Student: What is the target?

Tutor: It is a Lentisphaeria protein containing the N-terminal domain of RecO, a mediator of DNA replication and recombination. The site combines a helical face with an acidic loop that runs into a proline-rich stretch.

Student: The target sequence is: MTRIRTSCIVLRQTPFRESSLIVSALAPEGRIDFLQRGARGCGKRKFPEVGLFRELAIEYRPPDAKSTFFSVRDPEVRTVFDSIALHTEPYLAACELAGFLHANTHPMVESAQTYRAFRTLLSHYTQSEEVEPWKMLVKLAFLNENGLIPEPEREEEVLLLKYLLAASQGEEEAPPLREEYRERLGQWIDRLLHHHGFRT

The starting binder, a nanobody, is: QVQLQESGGGLVQPGGSLRLSCAASGSSVGINIVGWYRQAPGKQREPVAISTRSGRINYAEPVKGRFTISRDNAQNKVYLQMNSLKPEDTAVYYCWLFDFYDVRQSWGQGTQVTVSS

Folding the sequences together gives this model.
């Protein structure tokens, strides 16, 4: 028995055939793509409501050699972040990040830091219209998890990076950075992503 | 710009207690990272207790259970309660603040703590 229990957050849903959805979700273990049959038809079947940005508890098995879909069963909604959609800018930012994560995460590639950062952002966006710093912190956590952050030259920058990463993981509050510093930091993060060929 | 003023150091017998105080100006204790470092003769300055913006606290292993950091955000002060003092705690103790707005750390002038029988 090789089924694994985990949490995941829905990044994308795509219609498939008459009544099914292809669901792409991010888990700490990597991206999990699965088929949810009967999810959008008017049939008699009742299925858990898996929606964009919802956190699910699942049991899964990786796909065999002939399939790209994970075998997922017993999806259970654990956390709902739907209220983000009440505010345009957080919603658009979350959608942009979901697209980024879908494009740049892979099955069976460790993503625990990125997962926690995205979850932290979603939790914040249910309570505030402030897009930053959370958007750039998800990107920073992604870079850190991939070992792509160059070592800072100044001690103060080492200290700040440590704190920013802790904030991305929900362990600290957002830092009250001066606006011009925050803008430069965001630009620097985006340049790192571009330099390493990630889709932004 | 940021100024940190320590007080409360002195000579104390082993097993005794001291409370260090740090008054801050030019930066807010409540929104930044604050803490205490110490430097014993011939040694490098080392962290003792760090309190983050969220209230998480990290103590150096030799002081866990004996020292307690706290802050008073209304008075813009940081404290270090030092109990069960040992001769090994003899050092100059420095108040420390990391200011997020300017991305800068600042130090007090230090206060001497001497634990001797």
């Amino acid at each position: 028995m090789t089924r694994i229990r985990t949490s995941c957050i829905v990044l994308r849903q795509t219609p498939f055939r008459e009544s099914s959805l292809i669901v792409s979700a991010l888990a700490p273990e990597g991206r999990i793509d699965f088929l949810q049959r009967g999810a959008r038809g008017c049939g008699k079947r009742k299925f858990p409501e898996v929606g964009l940005f919802r956190e699910l508890a699942i049991e899964y098995r990786p796909p065999d050699a002939k399939s790209t879909f994970f075998s997922v069963r017993d999806p259970e909604v654990r956390t709902v972040f739907d209220s983000i959609a009440l505010h345009t800018e957080p919603y658009l930012a979350a959608c942009e990040l979901a697209g980024f994560l879908h494009a740049n995460t892979h099955p069976m590639v460790e993503s625990a830091q990125t997962y926690r950062a995205f979850r932290t952002l979603l939790s914040h966006y249910t309570q505030s219209e402030e897009v930053e710093p959370w958007k750039m912190l998800v990107k920073l956590a992604f870079l850190n998890e991939n070992g792509l952050i160059p070592e800072p030259e100044r001690e103060e920058e080492v200290l700040l990076l440590k704190y920013l990463l802790a904030a991305s993981q929900g362990e600290e509050e957002a830092p009250p950075l001066r606006e011009e510093y925050r803008e430069r930091l965001g630009q620097w993060i985006d340049r790192l992503l571009h330099h390493h060929g990630f889709r932004t | 710009q940021v100024q940190l003023q320590e007080s409360g150091g002195g000579l104390v017998q082993p097993g005794g207690s001291l409370r260090l105080s740090c008054a801050a100006s030019g930066s807010s204790v409540g929104i930044n990272i604050v803490g205490w470092y110490r430097q014993a003769p011939g040694k490098q300055r080392e962290p003792v207790a760090i309190s983050t913006r969220s209230g998480r606290i990290n103590y150096a292993e030799p002081v866990k259970g004996r020292f307690t950091i706290s802050r008073d955000n209304a008075q813009n002060k940081v404290y270090l309660q030092m109990n069960s003092l040992k001769p090994e705690d003899t050092a100059v103790y420095y108040c420390w603040l990391f200011d997020f707005y300017d991305v800068r750390q600042s130090w007090g002038q230090g206060t001497q703590v001497t634990v001797s029988s």

How do they meet?

Tutor: Structures and outcomes here are computed, so experiments might show something different. Numbering is sequential along each chain. The binder's CDR3 covers the target's helical residues Glu155, Glu156, Leu159, Leu160, Tyr163 and Tyr181 and reaches loop residue Arg178. CDR1 touches Tyr163, and CDR2 faces the acidic Glu171, Glu172 and Glu173.

Student: What does F98L do in the binder's CDR3?

Tutor: It is predicted to weaken binding. Phe98 rests against the target's Glu156, Leu159 and Leu160, whereas leucine only grazes the first two. The smaller side chain probably leaves this patch underfilled, despite a new backbone hydrogen bond from the binder's Val103 to the target's Arg154.

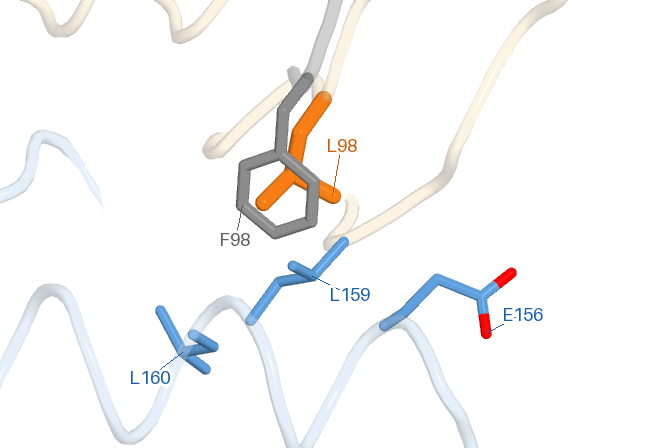
F98L beside Glu156, Leu159 and Leu160, with the old side chain gray, the new one orange and target residues blue. Here and below, any dashes link polar atoms that lie close in one sampled model; only those that persist from model to model count as bonds in the text.

Student: And Y101V, also in CDR3?

Tutor: It is predicted to be tolerated, with no real change, so the working design keeps tyrosine. Valine still lies against the target's Arg178 and adds a backbone hydrogen bond to it, suggesting the ring is dispensable.

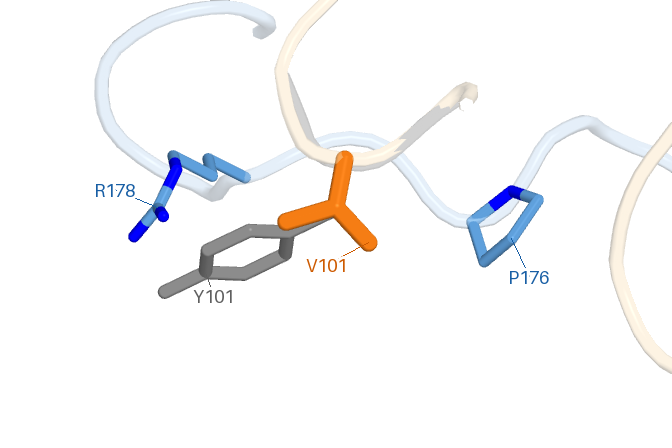
Y101V with the target's Pro176 and Arg178.

Student: What about S54Y in CDR2?

Tutor: That is a predicted loss. Ser54 hydrogen-bonds to the target's Glu172. Tyrosine spreads across Glu171 to Glu173, but bonds to Glu172 through backbone, and the binder's Arg56 loses its salt bridge there. A small hydroxyl seems to suit this carboxylate better than a bulky ring.

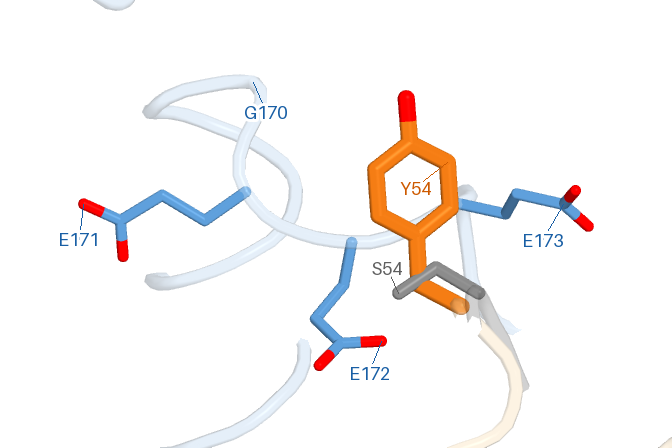
S54Y with the target's Glu171, Glu172 and Glu173.

Student: How does F98Y fare?

Tutor: It is expected to give a weaker binder. Tyrosine keeps all three of phenylalanine's target partners and adds a hydrogen bond to the Glu156 backbone, so the contacts do not readily explain it. Burying a hydroxyl near leucines may cost more than that bond returns.

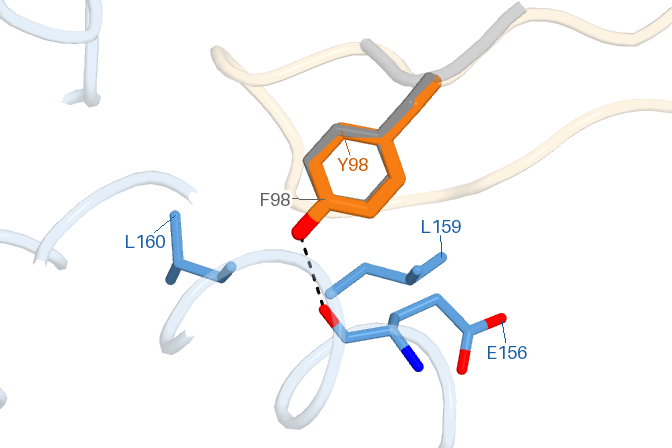
F98Y with the target's Glu156, Leu159 and Leu160.

Student: Suppose S54D and Y101P are made together?

Tutor: The pair is predicted to destabilize the complex. Asp54 replaces a hydrogen bond with a negative charge beside the target's Glu172, and the binder's Thr52 loses its hold on that glutamate too. Pro101 makes a backbone hydrogen bond with the target's Arg178. Repulsion is a plausible cause, but the two mutations cannot be separated.

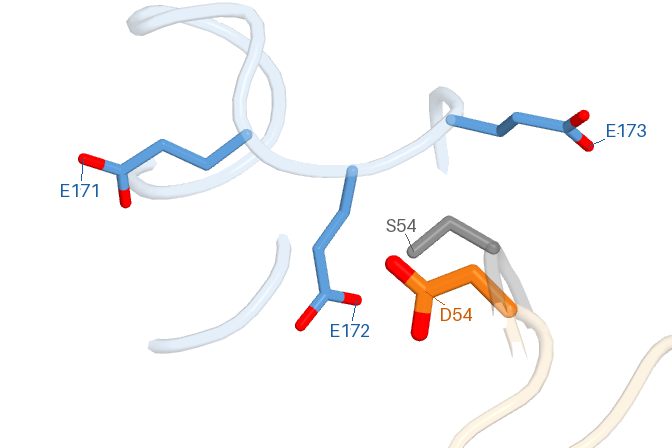
S54D with the target's Glu171, Glu172 and Glu173.

Student: What happens with R53S and I57T, both in CDR2?

Tutor: Together they bring a predicted gain and enter the working design. Arg53 gives up a salt bridge to the target's Glu173, a hydrogen bond to the Ala174 backbone and contact with Pro176; serine only brushes Glu173. Position 57 has no lasting target contact either way.

Elsewhere, the binder's Ile31 now meets Pro176, its Arg56 bonds to the Glu171 backbone, and its Gln105 reaches Leu159. The binder may settle better, though neither mutation can be credited alone.

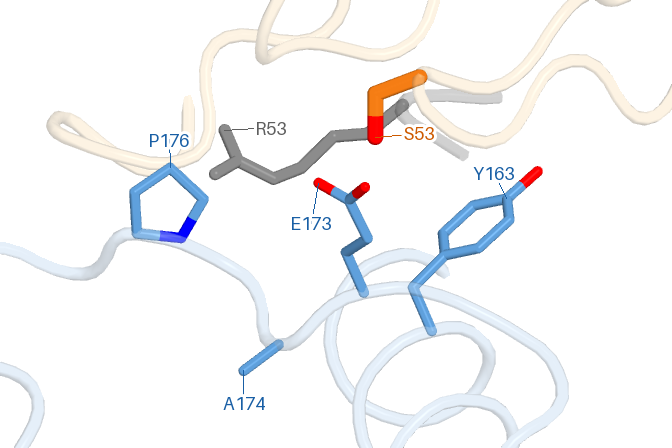
R53S with the target's Tyr163, Glu173, Ala174 and Pro176.

Student: What does V103K do in CDR3?

Tutor: It is predicted to be severely damaging. Val103 nestles among the target's Glu156, Leu160 and Tyr181. With lysine, no reliable binding arrangement emerges, so its contacts are unknown. A long, charged side chain probably cannot fit this largely hydrophobic spot, even with a glutamate nearby.

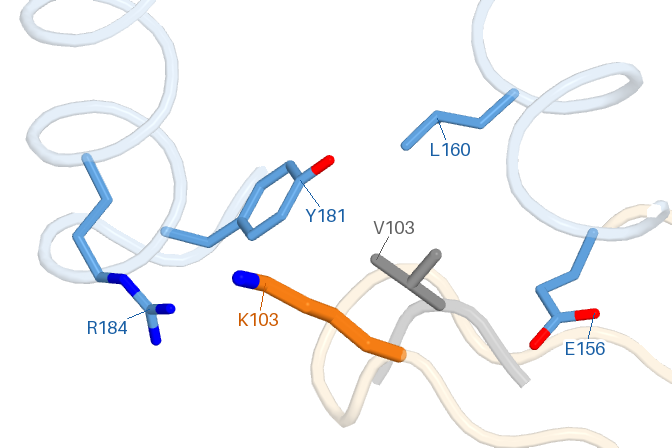
V103K with the target's Glu156, Leu160, Tyr181 and Arg184.

Student: And Y101W?

Tutor: Predicted binding is essentially unchanged, and tyrosine stays. Tryptophan extends the contact from the target's Arg178 to Leu177 without evident benefit. Since valine also serves, size seems to matter little here.

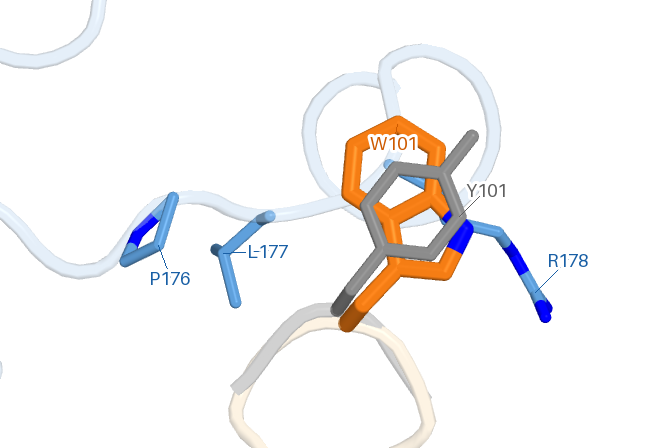
Y101W with the target's Pro176, Leu177 and Arg178.

Student: What about I31S in CDR1?

Tutor: That is predicted to be neutral and is not adopted. Ile31 leans on the target's Pro176, which serine hardly reaches, so that hydrophobic contact apparently contributes little.

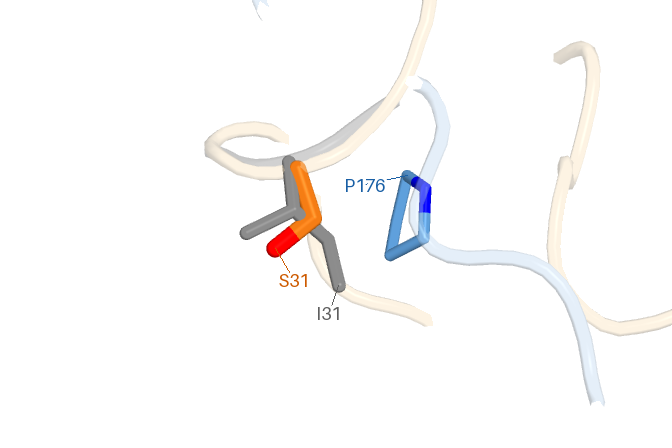
I31S with the target's Pro176.

Student: How does I33L, in the same loop, compare?

Tutor: There is no clear predicted gain or loss, so isoleucine stays. Leucine keeps the contact with the target's Tyr163 and adds Leu159. However, the binder's Phe98 loses Leu160 and its Gln105 loses Leu159, so the various shifts may cancel.

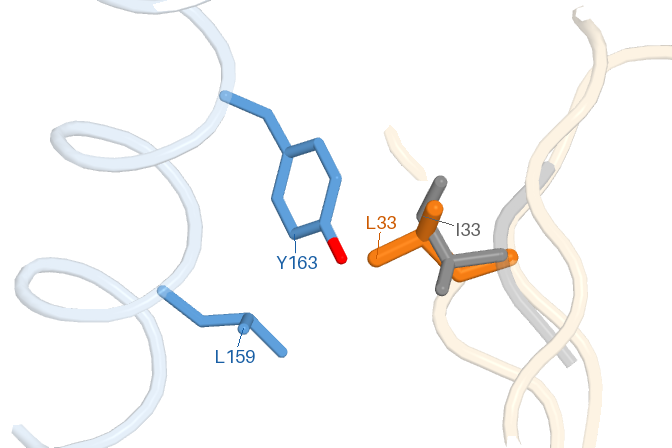
I33L with the target's Leu159 and Tyr163.

Student: What comes of R56N in CDR2?

Tutor: It is predicted to strengthen binding and is carried forward. In the working design, Arg56 lies along the target's Glu171 and hydrogen-bonds to its backbone. Asparagine keeps that bond while also touching and hydrogen-bonding to Glu172. A short, neutral amide that reaches both seems to suit this acidic loop better than a long, flexible positive side chain.

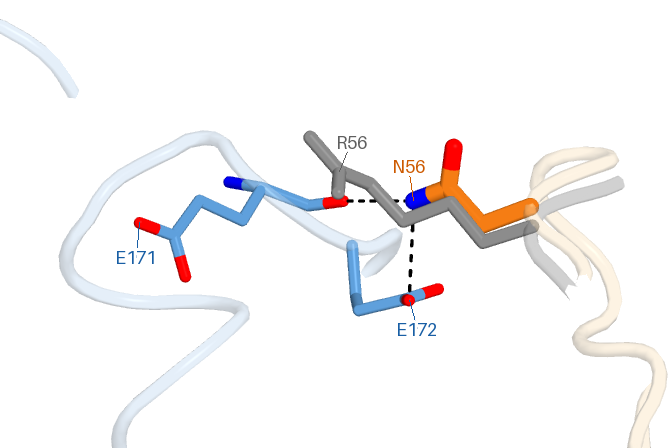
R56N with the target's Glu171 and Glu172.

Student: And F100L in CDR3?

Tutor: It is predicted to be tolerated, without improvement, so phenylalanine remains. Phe100 touches the target's Leu160, Tyr163, Pro175 and Pro176; leucine retains only Tyr163 and Pro176. New contacts may compensate, including hydrogen bonds from the binder's Tyr101 to the target's Arg178 and from its Gln105 to Glu156.

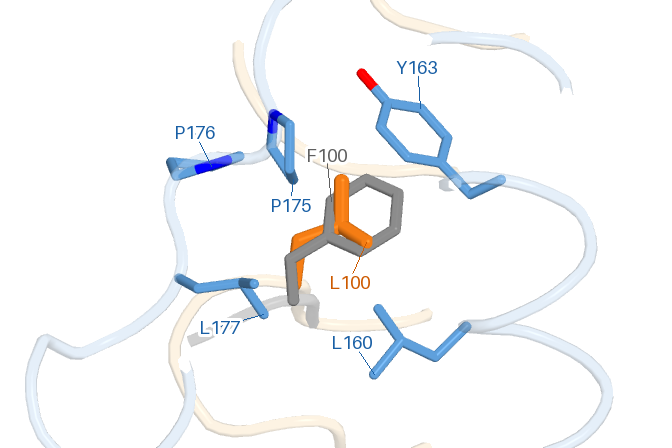
F100L with the target's Leu160, Tyr163, Pro175 and Pro176.

Student: What does Q105F do in that loop?

Tutor: The result is a predicted loss. Gln105 hydrogen-bonds to the target's Glu155 and touches Glu156 and Leu159. Phenylalanine contacts all three but cannot make the bond, and the binder's Phe98 loses Leu160. This acidic edge probably prefers a polar partner.

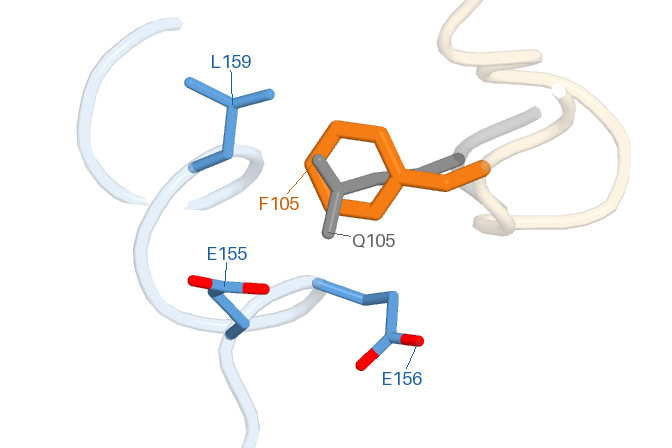
Q105F with the target's Glu155, Glu156 and Leu159.

Student: How about F98W with Y101H?

Tutor: That combination is expected to be a much weaker binder. Phe98 was against the target's helix and Tyr101 against Arg178, but the new complex is too uncertain to assign contacts. Given the earlier sensitivity of position 98, tryptophan's bulk is the likelier cause, though this trial does not isolate it.

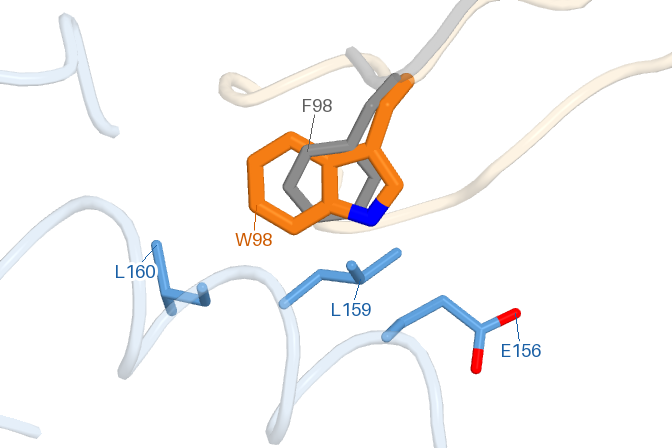
F98W with the target's Glu156, Leu159 and Leu160.

Student: What happens with I33V in CDR1?

Tutor: It is predicted to stabilize the complex and joins the working design. Valine, like isoleucine, sits against the target's Tyr163, so the contacts leave the gain unexplained. With leucine making no difference, a slightly smaller hydrophobic side chain may simply fit more comfortably.

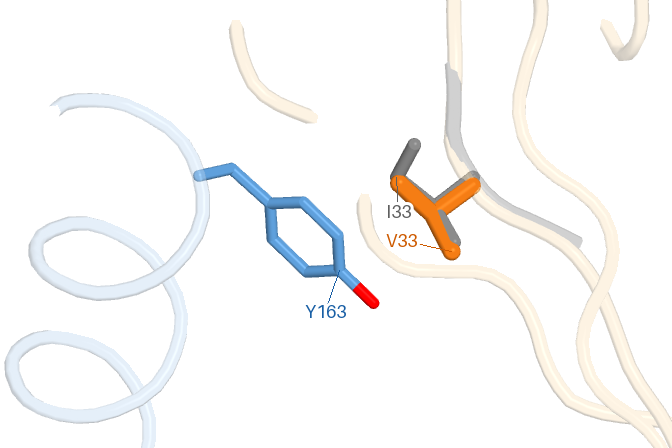
I33V with the target's Tyr163.

Student: And S54D combined with Y101I?

Tutor: That is a large predicted loss. Asp54 touches the target's Glu173 but again puts a negative charge by Glu172 in place of serine's hydrogen bond. Ile101 trades the target's Leu177 for Pro176 and keeps Arg178, adding a backbone hydrogen bond. Both pairs containing aspartate lose ground, which points toward repulsion, although S54D is never tested alone.

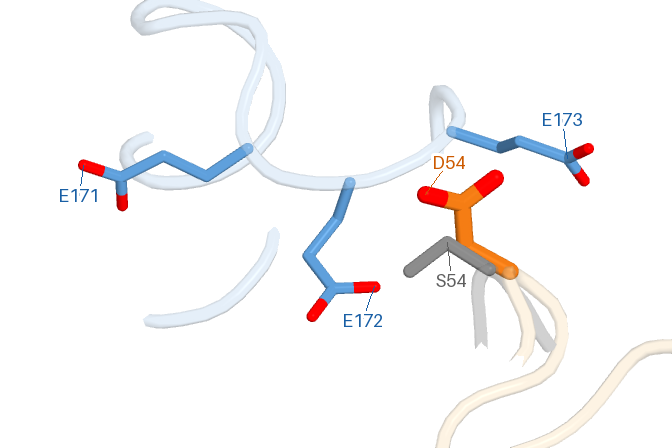
S54D with the target's Glu171, Glu172 and Glu173.

Student: What does T52K do in CDR2?

Tutor: It is predicted to weaken binding. Thr52 hydrogen-bonds to the target's Glu172, while lysine forms a salt bridge with it and touches Tyr163. Those contacts look favorable and do not explain the loss. Perhaps immobilizing lysine and stripping away its water costs too much.

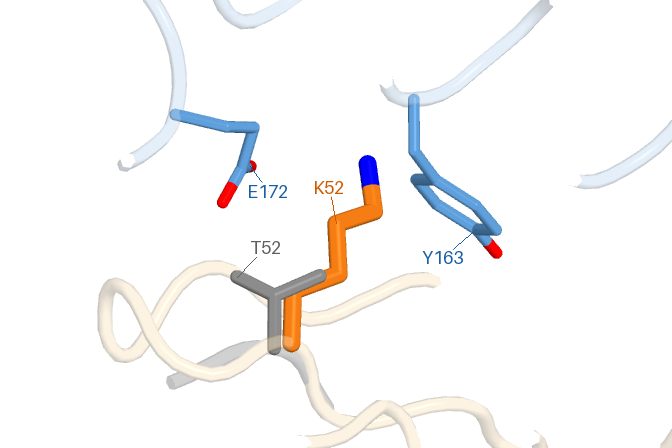
T52K with the target's Tyr163 and Glu172.

Student: Which design is best overall?

Tutor: The one carrying I33V, R53S, R56N and I57T. It is expected to be a much stronger binder than the starting nanobody, and its interface is modelled with confidence.

Its sequence is: QVQLQESGGGLVQPGGSLRLSCAASGSSVGINVVGWYRQAPGKQREPVAISTSSGNTNYAEPVKGRFTISRDNAQNKVYLQMNSLKPEDTAVYYCWLFDFYDVRQSWGQGTQVTVSS

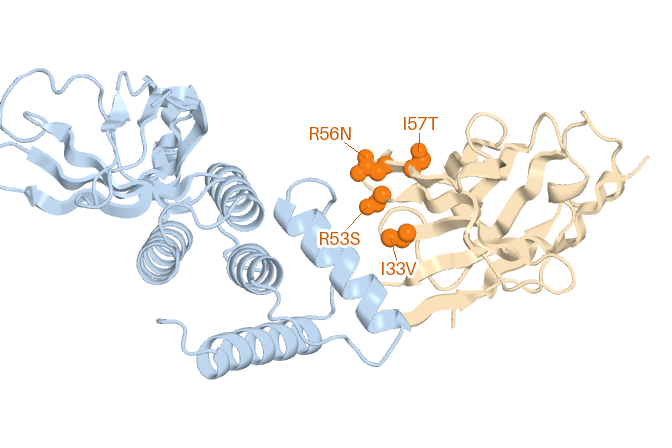
The final complex, with the target pale blue, the binder pale orange and side chains that differ from the start as orange spheres.

Student: So what does this target want from a binder?

Tutor: The predictions favor hydrophobic side chains of the proper size against the helical face: the binder's Phe98 on Leu159 and Leu160, Val103 between Leu160 and Tyr181, and Val33 on Tyr163. Binder position 100 accepts phenylalanine or leucine, and positions 31 and 101 appear forgiving.

For the target's acidic residues, they favor neutral hydrogen-bonding partners: the binder's Thr52, Ser54 and Asn56 around Glu172, and Gln105 at Glu155. Opposite charge alone does not assure a predicted gain, and the best design does without both of its original CDR2 arginines.

They argue against replacing the binder's Phe98, putting lysine at 52 or 103, placing an aromatic ring at 54 or 105, and probably introducing a negative charge at 54.